# An antibody Fv against a Brochothrix transcriptional antiterminator

The target, a transcriptional antiterminator from Brochothrix: MILPIDAQMIIDESEDRERTAEVVAHTLALMSVQAIVPTEIQVVVLTNHLNEMVKRARLSEKMMTIDPSMFSDVSSESLALATEVVQMIGNLPEDELYLLSIHFETAKYN

The starting Fv: VH: QVQLVQSGAEVKKPGASVKVSCKAFGYNFTTYFLHWVRQAPGQGLEWVGWILPGSGIINYAQKFQGRVTMTRDTSISTAYMELSRLRSDDTAVYYCARNKLSRSIFDIWGQGTMVTVSS VL: DIQMTQSPSSVSASVGDRVTIACRASESIGKQLNWYQQRPGKAPQLLIYASSTLQSGVPSRFSGSGSGTDFTLTINSLQPEDFATYYCQQLVVFFSTFGGGTKLEIK

A model of the two together, with the target as the first chain:
């Protein structure tokens, strides 16, 4: 699948180019299996977020903790997809899944 | 009863900083994103950024990166936006707005805070 | 960045008229388009979200349509209280852009 130009630029300029490319491709494949079809701009924003997560994992930087109850209206499908991506990246607190899940949840309603 | 109440008008000189407050009433302050939006006199709306009050996580528009700081005090349900190195084109009404997390909308807005930057 | 272009920049109309305001996104945003009304001296208020869904409490004379890049807000049977400026907004996940606004003046 051809990425939007701006998403490809994020990957090309990444300090973690190969890993970010792998994570983005895997995430888009997971979305496709779930029939989630993001717009081009949603792909760009998602790519940027994934690149930052890969960077945090490499640097062992911690995101601030998140109260899960804030995401009670996010579907179990979106949370599960986000959980799988966080586990694929590795070396991240599970709390990373919550903000990531919003990308999937909003794209479900395109 | 749900509302956002902002601090009063400010007059500043170029080069100074300003800190605007936004106090939440009637809802759980920590469970909604809080955005800041500004509007120069006679102009349209310009997005500044957001804070997630429960965690303190922030995201700033690129134009404001390096000059804006968003903070909060959850004990008094109050968010703050500080803008530094003010210049005359920062003159605007600054609004806070609540973002319903999964709906991509700003459903409740503060009344606005006029910030005037003049020599 | 997504640019949001509104037209016209202003319009004058009479009470009872039908008014249509356009908003164009520089690239497809699906249906992720909101409309706000701002009365003079007041904060904006949400009218329509997801392109066509009317916010609770908003009069039925307001309607929205469109997807992709082209969106419209329609006001049927214009009332005196509809004198305001109208803004479209895209909000893709965590990033927002507003249109330049359309000022509606009542004759």
């Amino acid at each position: 699948m051809i990425l939007p130009i701006d998403a490809q630029m994020i990957i090309d300029e990444s300090e973690d180019r190969e890993r970010t490319a792998e994570v983005v491709a895997h995430t888009l494949a997971l979305m496709s299996v779930q029939a989630i079809v993001p717009t081009e701009i949603q792909v760009v924003v998602l790519t940027n977020h994934l690149n930052e997560m890969v960077k945090r994992a490499r640097l062992s930087e911690k995101m601030m903790t998140i109260d899960p109850s804030m995401f009670s209206d996010v579907s179990s499908e979106s949370l599960a997809l986000a959980t799988e991506v966080v586990q694929m990246i590795g070396n991240l607190p599970e709390d990373e899944l919550y903000l990531l899940s919003i990308h999937f949840e909003t794209a479900k309603y395109n | 009863q749900v509302q956002l109440v902002q601090s009063g008008a400010e007059v500043k000189k170029p080069g100074a900083s300003v800190k605007v407050s936004c106090k939440a009433f009637g809802y759980n302050f920590t469970t909604y994103f809080l955005h800041w939006v500004r509007q120069a006199p006679g102009q349209g709306l310009e997005w500044v950024g957001w804070i997630l009050p429960g965690s303190g996580i922030i995201n700033y528009a690129q134009k404001f990166q390096g000059r804006v700081t968003m903070t909060r005090d959850t004990s008094i349900s109050t968010a703050y936006m500080e803008l530094s190195r003010l210049r005359s084109d920062d003159t605007a009404v600054y609004y806070c707005a609540r973002n319903k997390l999964s709906r991509s909308i700003f459903d409740i807005w503060g009344q606005g805070t006029m910030v005037t930057v003049s020599s | 960045d997504i640019q949001m272009t509104q037209s016209p920049s202003s319009v004058s109309a009479s009470v009872g008229d039908r008014v249509t305001i356009a908003c164009r996104a520089s690239e497809s945003i699906g249906k992720q388009l909101n409309w706000y009304q701002q009365r003079p001296g007041k904060a904006p208020q949400l009218l329509i979200y997801a392109s066509s869904t009317l916010q609770s409490g908003v009069p039925s004379r307001f309607s929205g349509s469109g997807s992709g890049t082209d969106f419209t807000l329609t006001i049927n049977s214009l009332q005196p209280e509809d004198f305001a400026t109208y803004y479209c907004q895209q909000l893709v996940v965590f990033f927002s852009t507003f249109g330049g606004g359309t000022k509606l003046e009542i004759k």

Antibody residues carry H: or L: for the heavy or light chain and are numbered sequentially along each, not by an antibody scheme. Unprefixed residues belong to the target. Every structure and binding effect here is predicted by computation, not measured.

The site includes the helical residues L99, I102, H103 and T106, with N110 in a loop just beyond. It also takes in the stretch from T39 to H49 and a mostly looped segment from M63 to D73.

In the starting model, CDR-L3 lays L:V93 and L:F94 against I102 and H103, while L:V92 meets I41 and Q42 and L:F95 meets V45. The heavy chain covers I66, M70, F71 and L99, and H:S102 hydrogen-bonds to D73. Each candidate is compared with the parent sequence, the best design up to that point.

## Around L99, I102 and T106

With H:L101I + L:Q32R, computed binding goes down sharply. In the parent, H:L101 of CDR-H3 rests against F71 and I102, and L:Q32 of CDR-L1 only grazes Q42, T106 and N110. The candidate has no reliably modelled binding mode, so the contacts cannot say whether the reshaped aliphatic side chain or the new positive charge is responsible.

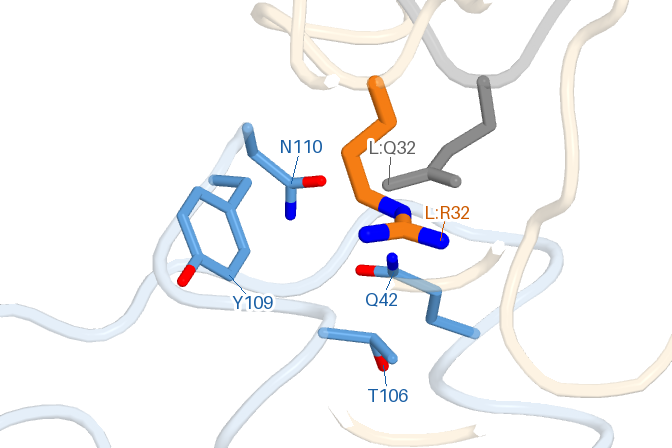
L:Q32R beside Q42, T106, Y109 and N110, with the old side chain gray, the new one orange and target residues blue. Each close-up shows one of several predicted models, with close polar atoms joined by dashes; the description keeps to bonds found in a majority of the models.

H:F33Y is predicted to be very harmful. This CDR-H1 phenylalanine lies against L99, and with tyrosine the Fv is no longer placed with confidence. Only a hydroxyl is added, which suggests that this nonpolar contact has neither room nor a hydrogen-bond partner for it.

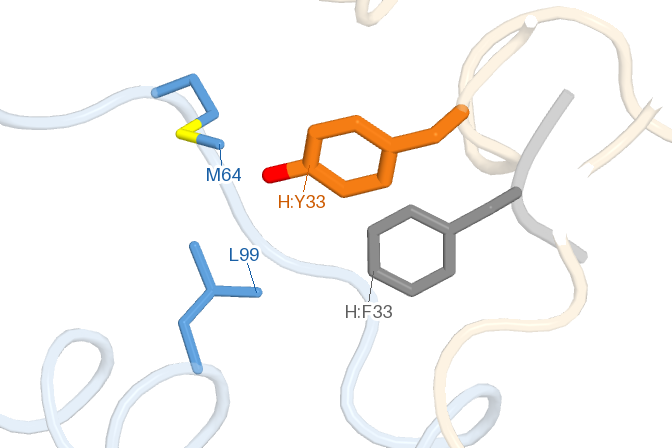
H:F33Y with M64 and L99.

## The rims at CDR-L1 and CDR-H2

L:G30E lowers computed binding. The glycine hardly reaches T39, whereas glutamate contacts both T39 and N110. Elsewhere, though, H:I57 loses I66 and L:F94 loses L99. Accommodating a long side chain at the rim may shift the Fv off more valuable hydrophobic contacts.

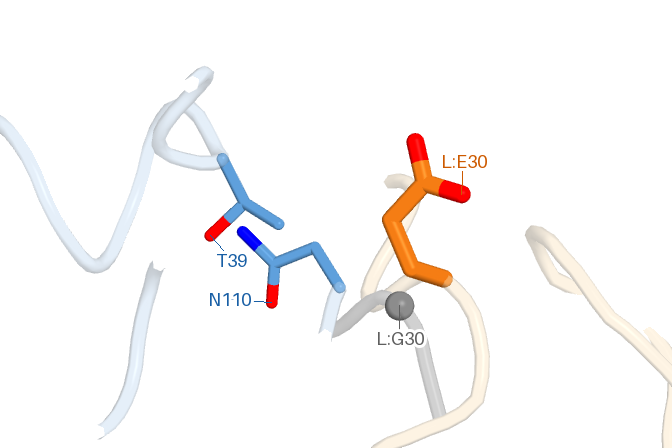
L:G30E with T39 and N110.

The pair H:S55F + L:S96A is predicted to be harmful. H:S55 in CDR-H2 skims M64 and T65, and the phenylalanine settles against M64, while L:96 has no consistent target contact as either residue. Meanwhile H:L52 comes off M70, and H:I57 off I66 and L99. The ring may displace its own loop, but the two mutations are not tested separately.

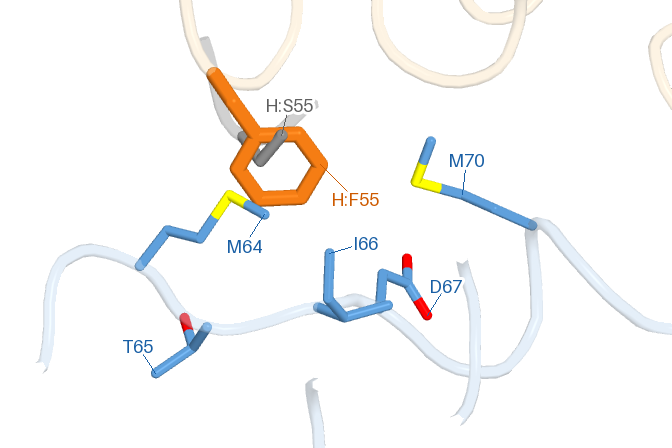
H:S55F with M64, T65, I66, D67 and M70.

L:S28T is predicted to be harmless, leaving things about level. Serine and threonine both just brush T39 and I41, so the extra methyl in CDR-L1 apparently finds little to do. The mutation is not kept.

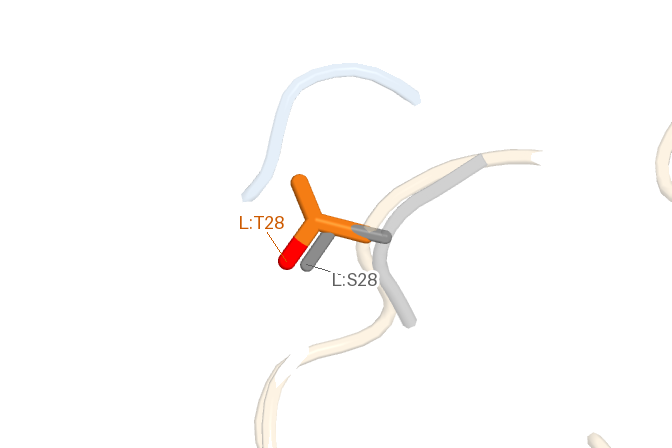
L:S28T, with no target residue close enough to be drawn.

## CDR-L3 and the flanking loops

Computed binding drops steeply with L:F94A. The parent's ring spans L99, I102 and H103, and the alanine candidate has no dependable docked arrangement. A methyl cannot cover that surface, so the phenylalanine probably serves as an anchor.

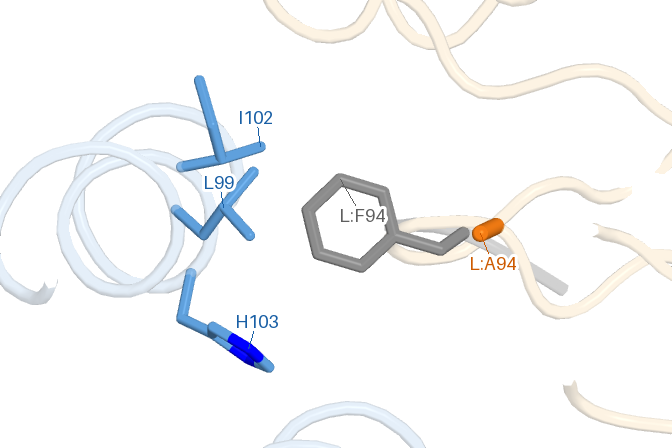
L:F94A with L99, I102 and H103.

For H:I57L + L:F95I, computed binding goes down. H:I57 in CDR-H2 bridges I66 and L99 in the parent, and L:F95 covers V45. The new complex is too uncertain to read contacts from. Both mutations preserve hydrophobicity, which suggests that shape matters at one or both positions.

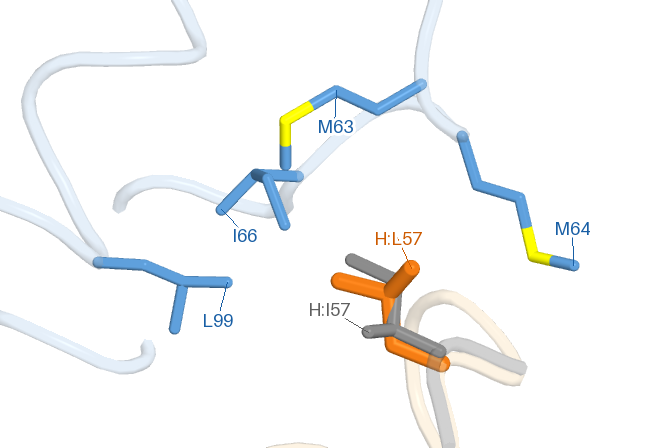
H:I57L with M63, M64, I66 and L99.

H:S55R + L:F95R is predicted to be strongly harmful. One arginine replaces the small serine near M64 and T65, the other replaces the ring on V45, and no convincing complex results. Both bring charge toward nonpolar side chains, a plausible cost that this pair cannot apportion.

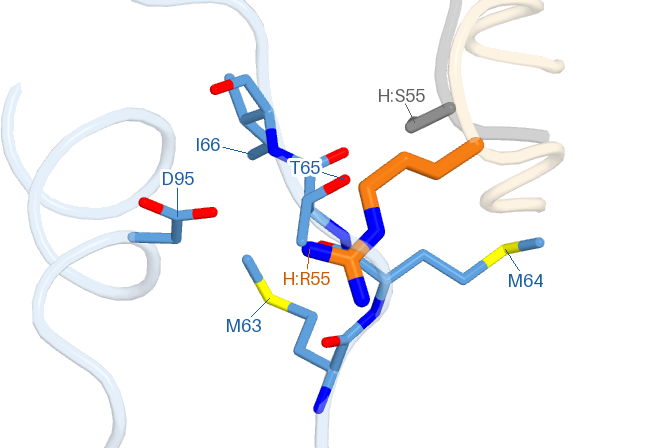
H:S55R laid onto the parent's pose, with M63, M64, T65, I66 and D95.

L:G30R sends computed binding far down. Where glycine sits lightly by T39, arginine leaves the Fv without a well-defined placement. Glutamate also does harm here, so side-chain length, or charge of either sign, seems the likely problem.

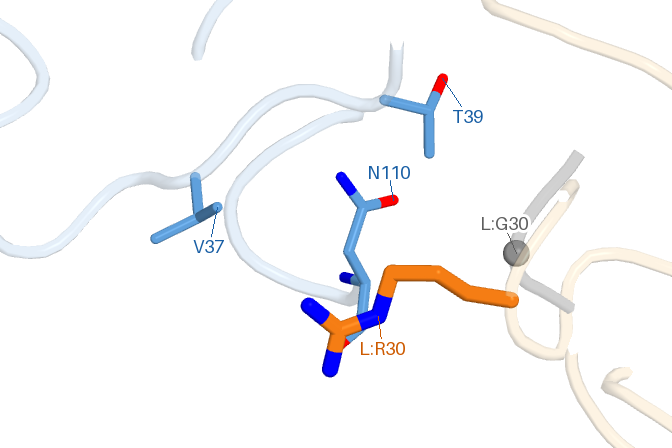
L:G30R with V37, T39 and N110.

On its own, H:S55R is predicted to be very harmful. The serine's faint contact with M64 and T65 gives way to an unresolved binding mode, perhaps because a long cation fits poorly against this methionine-rich loop. This mutation could account for the earlier double-arginine result, though that does not clear L:F95R.

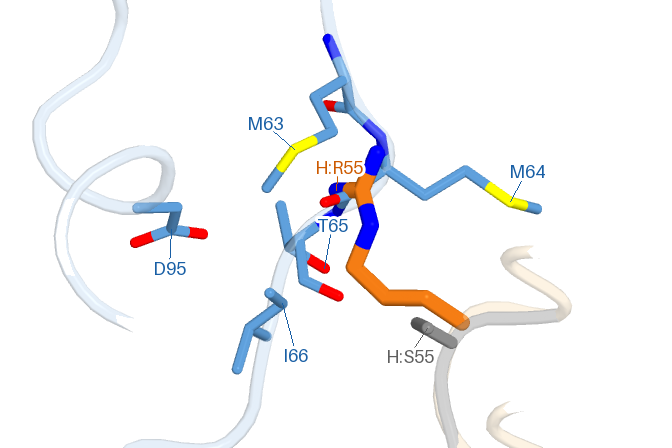
The single mutation H:S55R overlaid on the parent's pose, with M63, M64, T65, I66 and D95.

Computed binding falls with L:F95G. Glycine gives up the contact with V45, and the interface rearranges: L:F94 picks up V45, L:Q32 hydrogen-bonds to Q42, and L:E27 no longer sits near the like-charged E40. However, H:I57 loses I66 and L99. The gains apparently do not repay the lost hydrophobic packing.

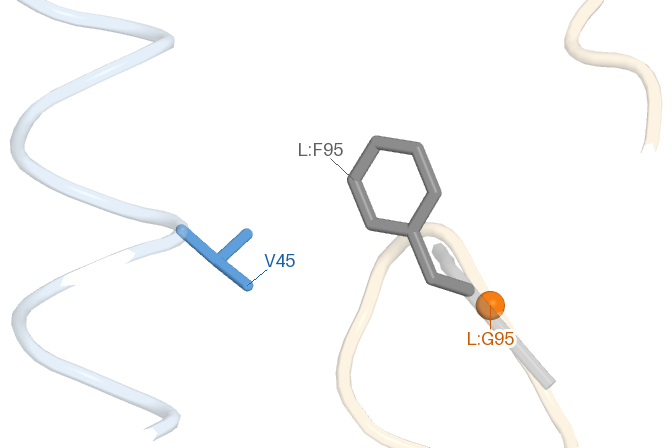
L:F95G with V45.

## CDR-H3 and the first loop of each chain

H:L101E is predicted to be severely harmful. Leucine contacts F71 and I102, and the glutamate candidate cannot be docked with any certainty. A carboxylate would probably have to shed water against these nonpolar residues and get little in return.

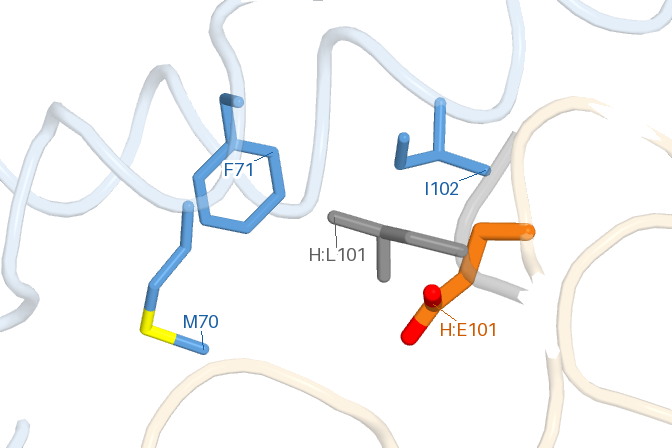
H:L101E laid onto the parent's pose, with M70, F71 and I102.

With H:L101I + L:Q32H, computed binding goes up, and this candidate becomes the parent sequence. Isoleucine keeps I102 but lets go of F71. In place of glutamine's glancing contacts, histidine lies against T106 and hydrogen-bonds to the T106 backbone and to N110. L:V93 also gains T106, while L:V92 loses I41.

This candidate differs from H:L101I + L:Q32R only at L:32, so histidine is clearly preferred to arginine there, plausibly because its compact ring holds polar atoms at a suitable distance. Whether H:L101I itself helps remains unknown.

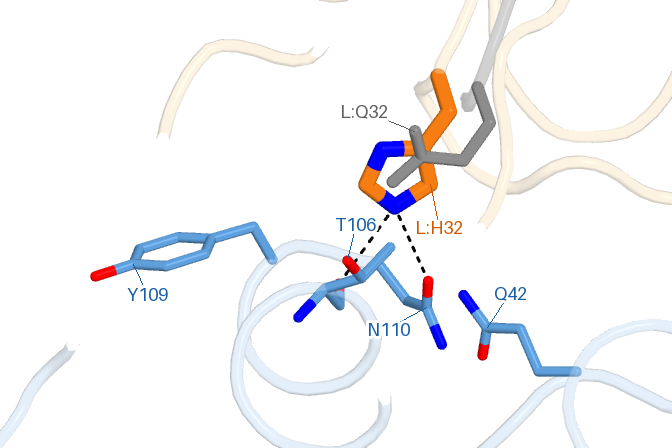
L:Q32H with Q42, T106, Y109 and N110.

H:Y32I brings computed binding down sharply. Either residue at this CDR-H1 position makes only marginal contact with M70, so the direct contacts do not explain the result. The losses lie elsewhere: the parent's salt bridge from H:K100 to D73, and the packing of L:V93 with T106 and L:F94 with H103. The tyrosine may brace neighbouring loops and so help orient the Fv.

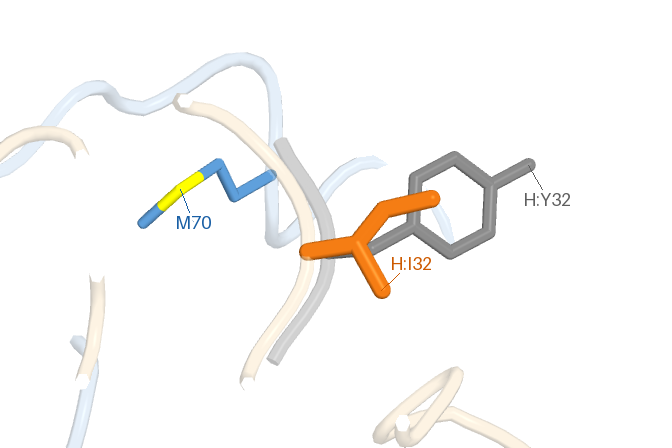
H:Y32I with M70.

## The light chain and the stretch from I102 to N110

L:G30A is predicted to be helpful and is carried forward. Glycine's slight touch on T39 is replaced by a methyl against N110. Alanine seems small enough to add contact without the disruption seen with glutamate or arginine, although those were tried in the earlier parent.

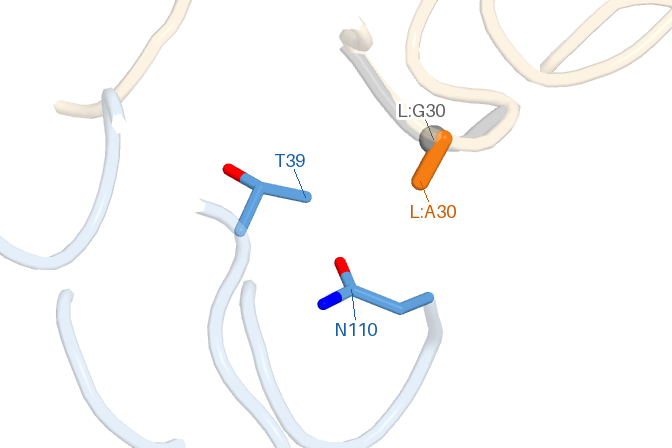
L:G30A with T39 and N110.

Computed binding rises with L:V93P, which joins the parent sequence. Valine at this stage contacts H103 and T106, and proline holds both while also reaching I102. Its ring may fit the helix face more closely, and its restricted backbone may steady CDR-L3 beside L:F94.

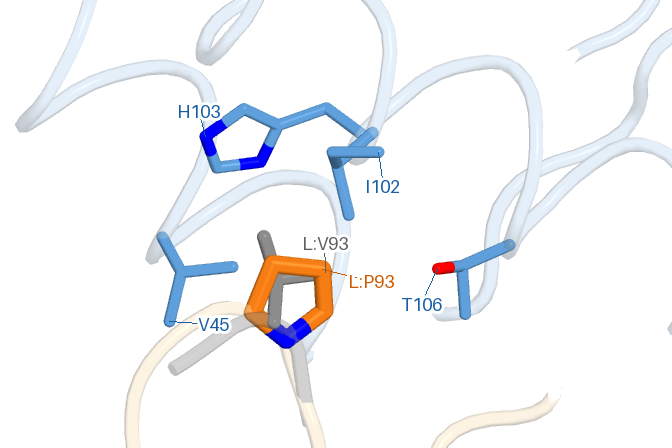
L:V93P with V45, I102, H103 and T106.

L:S51A leaves computed binding essentially unchanged and is not retained. Neither serine nor alanine at this CDR-L2 position makes a lasting contact with the target, which fits the neutral result.

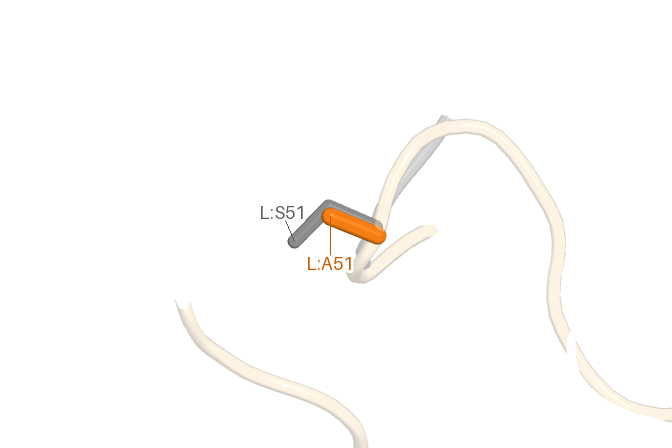
L:S51A, with no target residue near enough to show.

## What the target wants from a binder

The best design carries H:L101I + L:G30A + L:Q32H + L:V93P. Its computed binding is far above that of the start, and its interface is modelled with confidence.

Its sequence: VH: QVQLVQSGAEVKKPGASVKVSCKAFGYNFTTYFLHWVRQAPGQGLEWVGWILPGSGIINYAQKFQGRVTMTRDTSISTAYMELSRLRSDDTAVYYCARNKISRSIFDIWGQGTMVTVSS VL: DIQMTQSPSSVSASVGDRVTIACRASESIAKHLNWYQQRPGKAPQLLIYASSTLQSGVPSRFSGSGSGTDFTLTINSLQPEDFATYYCQQLVPFFSTFGGGTKLEIK

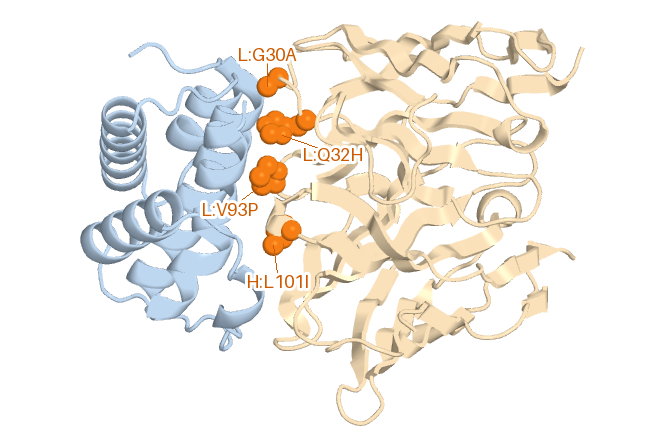
The whole final complex, with the target pale blue, the binder pale orange and side chains that differ from the start as orange spheres.

The predictions favor a closely fitted hydrophobic centre over L99, I102, H103 and T106. That means phenylalanine at L:94 and H:33, proline at L:93 and an aliphatic residue at H:101. To either side, L:F95 covers V45, while H:L52 and H:I57 supply nonpolar surface for M63, M64, I66 and M70.

Around that centre they favor short, well-placed contacts: histidine at L:32 for hydrogen bonds to T106 and N110, alanine at L:30 against N110, and serine kept at H:55. H:K100 pairs with D73, though it is never mutated itself, and H:Y32 appears worth keeping despite its scant contact.

The predictions disfavor long or charged side chains at L:30 and H:55, arginine at L:32, a carboxylate at H:101, a hydroxyl on the H:33 ring, and removal of either CDR-L3 phenylalanine. They also suggest that a new rim contact is a poor trade when it pulls the Fv away from I66 and L99.